# Substitutions in a minibinder against a DUF2521 family protein

The target is a DUF2521 family protein from Bacillaceae.

Target sequence: MGVIFTFKEKRRQKQMIFEKRALRELSLESLRASISRFLKEQPIKNRSIESIMEDYFLESAIESYLLGARYSKFSYYGEQVDAIRNRSLEEEKHLVNHLYHYFYFAGGLEDAANKQEVIYEKCKGFVETWWREGFHKGERRYKLRLIR

Starting binder sequence: DEKTIEELREAMYDLFSLANSPTDEAIDDMKARFREILDNSDFDSELTDDLKAAVDGLSVDNFEESYQPAFAAFLRLMNAQSPRLKEILDLLN

All structures and binding outcomes here are computed predictions, with no affinity measurements behind them.

## 1. N79K

Binder N79, in helix 4, hydrogen-bonds to target D55 and has a backbone hydrogen bond with target Y56. With lysine here, the mutant ranks higher and becomes the working design. K79 keeps the backbone bond, lies against D55 and forms a salt bridge with it. Pairing the carboxylate with a positive charge is the likely benefit, though binder L89 and L92 also gain contact with target L58.

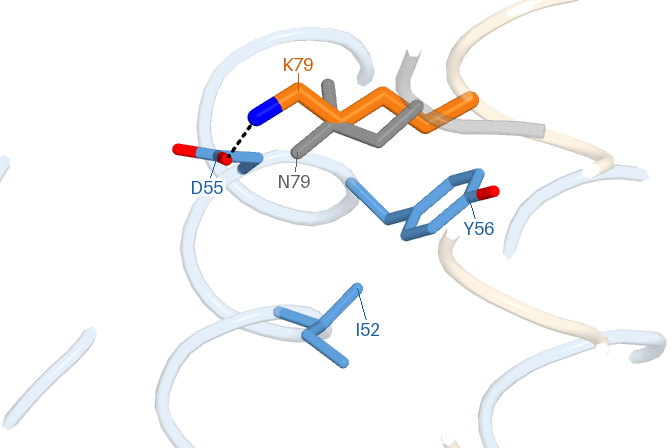
N79K, with the old side chain in gray, the new one in orange, and target I52, D55 and Y56 in blue. Throughout, dashed lines are the polar contacts of just the one model drawn; a bond that most other predictions lack is treated as absent in the text.

## 2. F63I

In helix 4, binder F63 rests against target L109. Substituting isoleucine leaves predicted binding about the same, and F63 stays. I63 only grazes L109, which suggests that close packing from this position is dispensable.

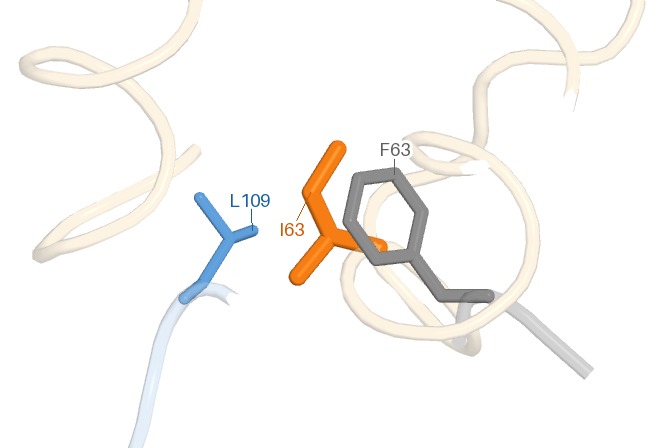
F63I beside target L109.

## 3. R9H and A72L

Binder R9, in helix 1, has no persistent partner in the working design, while A72, in helix 4, scarcely reaches target S48, I49 and I52. Together, R9H and A72L are predicted to stabilize the complex, and both are carried forward. H9 lies against target Y102 and hydrogen-bonds to it, and the longer L72 packs against S48 and I49. Either residue could supply the gain by covering more target surface.

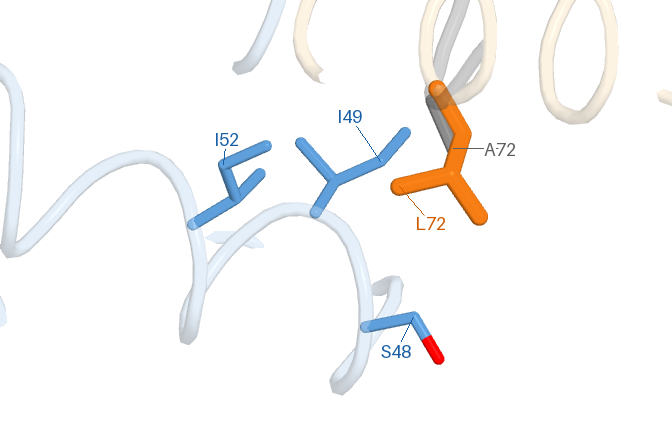
A72L with target S48, I49 and I52.

## 4. R84K

From helix 5, binder R84 forms salt bridges with target E19 and E63. The lysine mutant ranks lower, so arginine remains. K84 makes both bridges too, although binder I88 loses contact with E63. The contacts offer no clear explanation; arginine's broad guanidinium group may span two carboxylates better than a single ammonium group can.

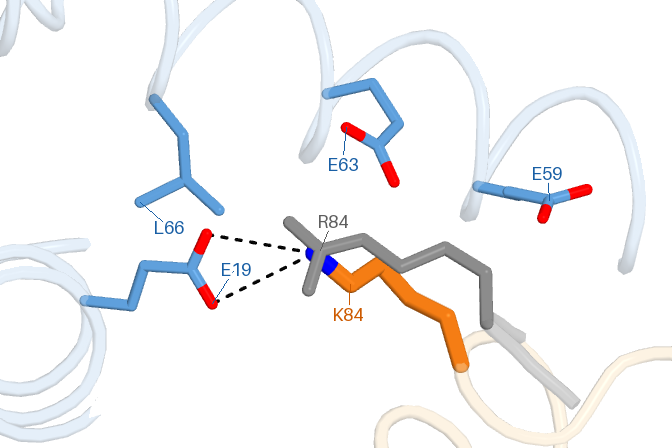
R84K among target E19, E59, E63 and L66.

## 5. H9F and F16A

Both substitutions fall in binder helix 1, where H9 hydrogen-bonds to target Y102 and F16 touches target Y104, F105 and L109. The double mutant ranks about level with the working design and is set aside. F9 gives up the hydrogen bond but contacts target H101, Y102 and F105. A16 loses L109, while binder S17 gains a hydrogen bond to Y104. These changes may offset one another, or each may matter little.

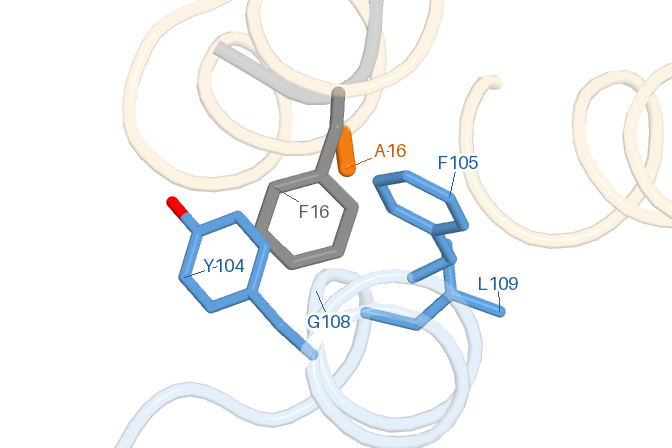
F16A near target Y104, F105, G108 and L109.

## 6. H9F

Here only binder H9, the partner of target Y102, is replaced. Predicted stability is essentially unchanged, and histidine is retained. F9 lies against target Y102 and F105, so nonpolar contact apparently serves as well as the hydrogen bond. Comparison with the preceding mutant also suggests that F16A costs little, at least alongside F9.

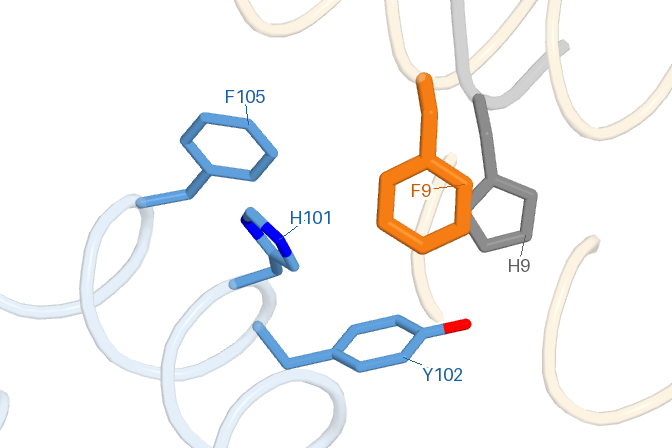
H9F facing target H101, Y102 and F105.

## 7. M78Y and I88M

Binder M78, in helix 4, only brushes target Y56 and Y102, while I88, in helix 5, sits against target E59, I62 and E63. The two substitutions are predicted to diminish binding sharply, and neither is kept. Y78 packs against Y56 and hydrogen-bonds to E59, and M88 adds target L23. However, binder Q68 loses target N46 and I49, and binder R76 loses target I52. Accommodating the new side chains may unseat part of helix 4, but the loss cannot be assigned to either one.

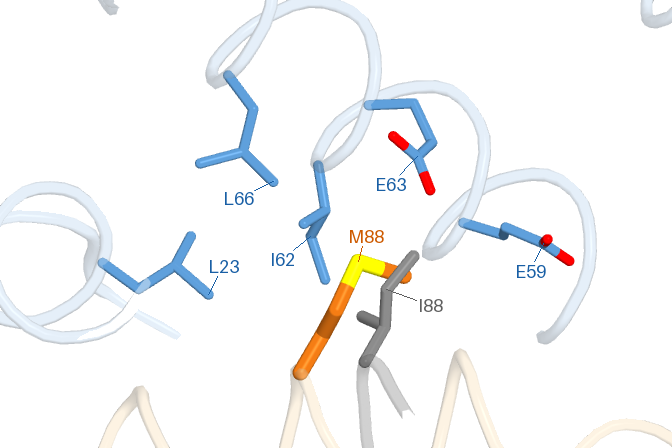
I88M with target L23, E59, I62, E63 and L66.

## 8. Q68I

Binder Q68, in helix 4, hydrogen-bonds to target N46 and leans on target I49. Isoleucine is predicted to destabilize the complex, so glutamine stays. I68 makes little contact with either residue. Its shorter, branched side chain cannot hydrogen-bond and probably lacks the reach to compensate by packing.

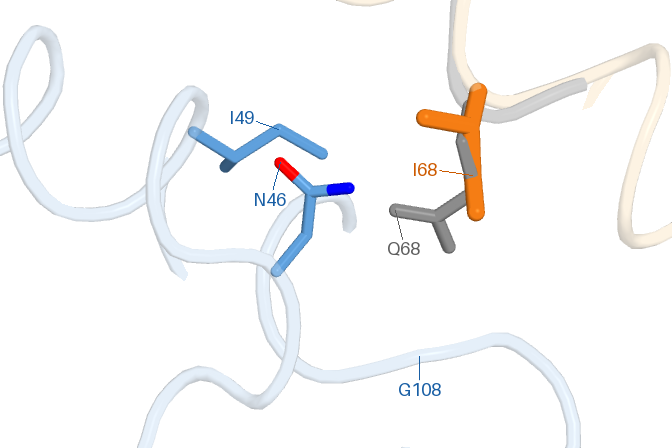
Q68I near target N46, I49 and G108.

## 9. F16Y

This substitution adds a hydroxyl to binder F16, whose ring meets target Y104, F105 and L109. The ranking hardly moves, and the working design is unchanged. Y16 keeps those contacts and hydrogen-bonds to the backbone of target G108, while binder Q68 loses its bond to target N46. The new bond may do little more than replace one to water.

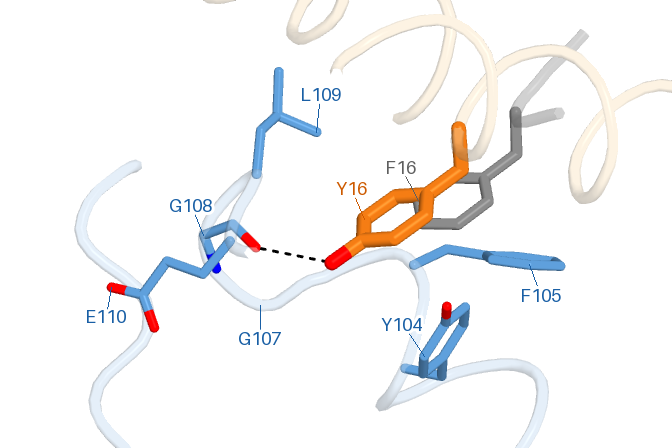
F16Y alongside target Y104, F105 and G107 to E110.

## 10. F71V

In helix 4, binder F71 contacts target I49, F105 and A106. Valine is predicted to boost binding and enters the working design. V71 retains I49 and F105 but no longer reaches A106. Binder M12 and F74 now meet F105 as binder F16 leaves it, and binder Y13 gains target Y104. Removing the bulky ring plausibly lets its neighbors settle around the target's aromatic side chains.

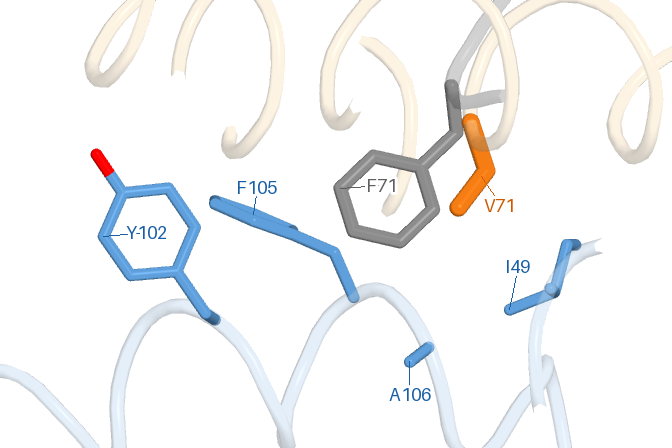
F71V among target I49, Y102, F105 and A106.

## 11. F16Y with V71 in place

Binder F16 now touches target Y104, L109 and A112. In this setting, tyrosine again makes no appreciable difference to predicted binding and is not adopted. Y16 loses A112 but hydrogen-bonds to target K115 and to the backbone of target G108 and E110. The cost of stripping water from these polar groups may cancel the benefit of pairing them.

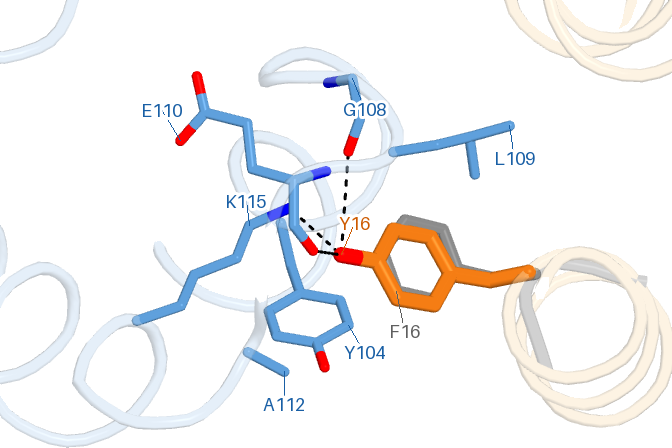
F16Y with target Y104, G108, L109, E110, A112 and K115.

## 12. F16M

A flexible methionine replaces the binder F16 ring that lies against target Y104, L109 and A112. This mutant ranks about the same, so F16 remains. The methionine keeps Y104 and L109 and exchanges A112 for target F105. Taken with the alanine and tyrosine mutants, this points to a position with little preference for shape.

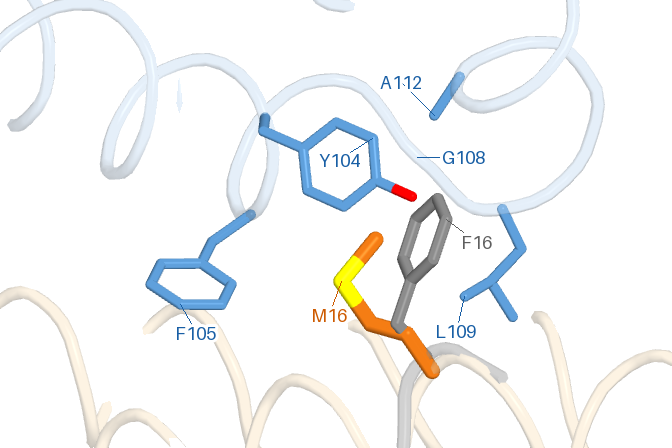
F16M beside target Y104, F105, G108, L109 and A112.

## 13. L72Y and I88A

Binder L72 covers target S48 and I49, and binder I88 meets target E59, I62 and E63. Enlarging the first and shortening the second gives a mutant that ranks lower and is dropped. Y72 keeps the same partners, whereas A88 retains only I62, and binder L92 loses target L58. Poorer packing along helix 5 is a reasonable explanation, though the tyrosine may also contribute.

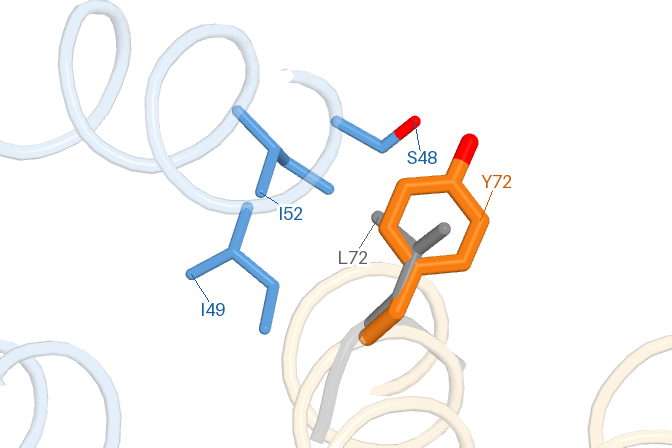
L72Y with target S48, I49 and I52.

## 14. I88F

Phenylalanine replaces binder I88, against target E59, I62 and E63, with no accompanying substitution. It is predicted to destabilize the complex greatly, and isoleucine is retained. F88 keeps I62 but otherwise contacts target L23, L26, L28 and L31. The binder shifts on the target, and its distant Y13 loses target H101, Y104 and F105. The ring seems too large for the original site, gaining hydrophobic partners at the expense of the fit elsewhere.

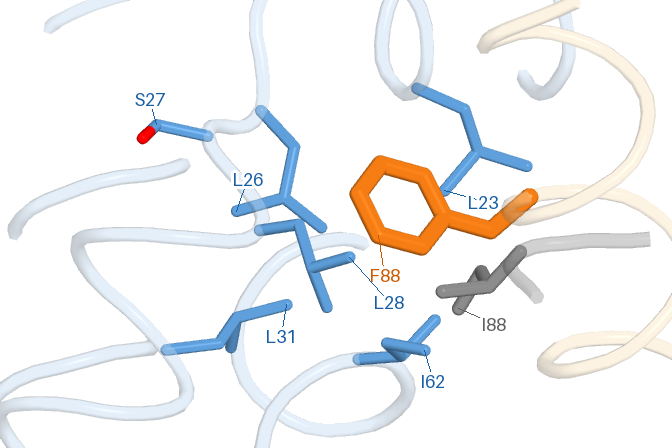
I88F, with the old binder laid onto the new pose, near target L23, L26, S27, L28, L31 and I62.

## 15. F74Y

Binder F74, in helix 4, rests on target Y102 and F105. With tyrosine, predicted stability stays much the same, and F74 is kept. Y74 preserves both contacts and hydrogen-bonds to target H101, but binder H9 loses its bond to Y102 and binder L75 loses target M53. The exchange appears to be roughly even.

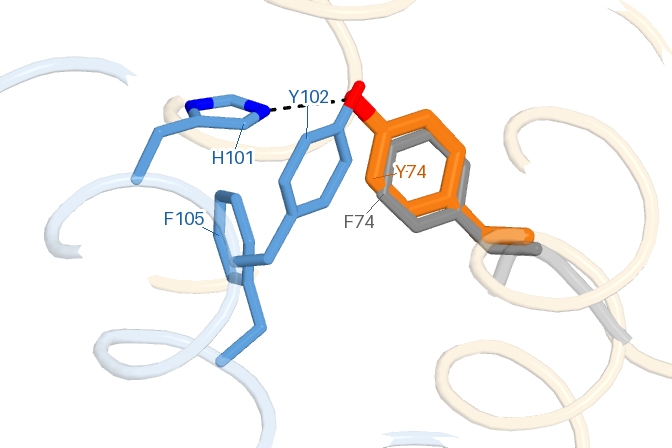
F74Y facing target H101, Y102 and F105.

## The final design and what the target favors

The best design carries R9H, F71V, A72L and N79K. It ranks far higher than the start, and its interface is predicted with confidence.

Final binder sequence: DEKTIEELHEAMYDLFSLANSPTDEAIDDMKARFREILDNSDFDSELTDDLKAAVDGLSVDNFEESYQPAVLAFLRLMKAQSPRLKEILDLLN

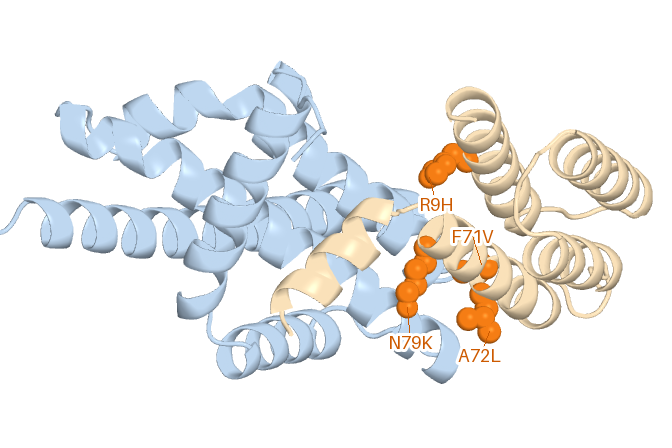
The whole final complex, with the target in pale blue, the binder in pale orange, and side chains that differ from the start as orange spheres.

The predictions favor a largely nonpolar face on binder helix 4, where V71, L72, F74 and L75 cover target I49, I52, M53, Y56, Y102 and F105. Compact valine is preferred to phenylalanine at 71, and leucine at 72 is favored as a pair with histidine at 9. Along the same helix, the preferred polar residues are glutamine at 68, reaching toward target N46 and I49, and lysine at 79, opposite target D55.

On binder helix 5, the predictions favor arginine at 84, between target E19 and E63, and isoleucine at 88, against target E59, I62 and E63. Every mutant altering position 88 ranks lower, although only phenylalanine is tested alone.

Binder positions 9, 16, 63 and 74 are more permissive, and extra hydrogen bonds from tyrosine at 16 or 74 bring no predicted gain. The substitutions to avoid are Q68I, R84K and especially I88F, along with the pairs M78Y with I88M and L72Y with I88A. Added bulk appears useful only where the rest of the interface can stay in place.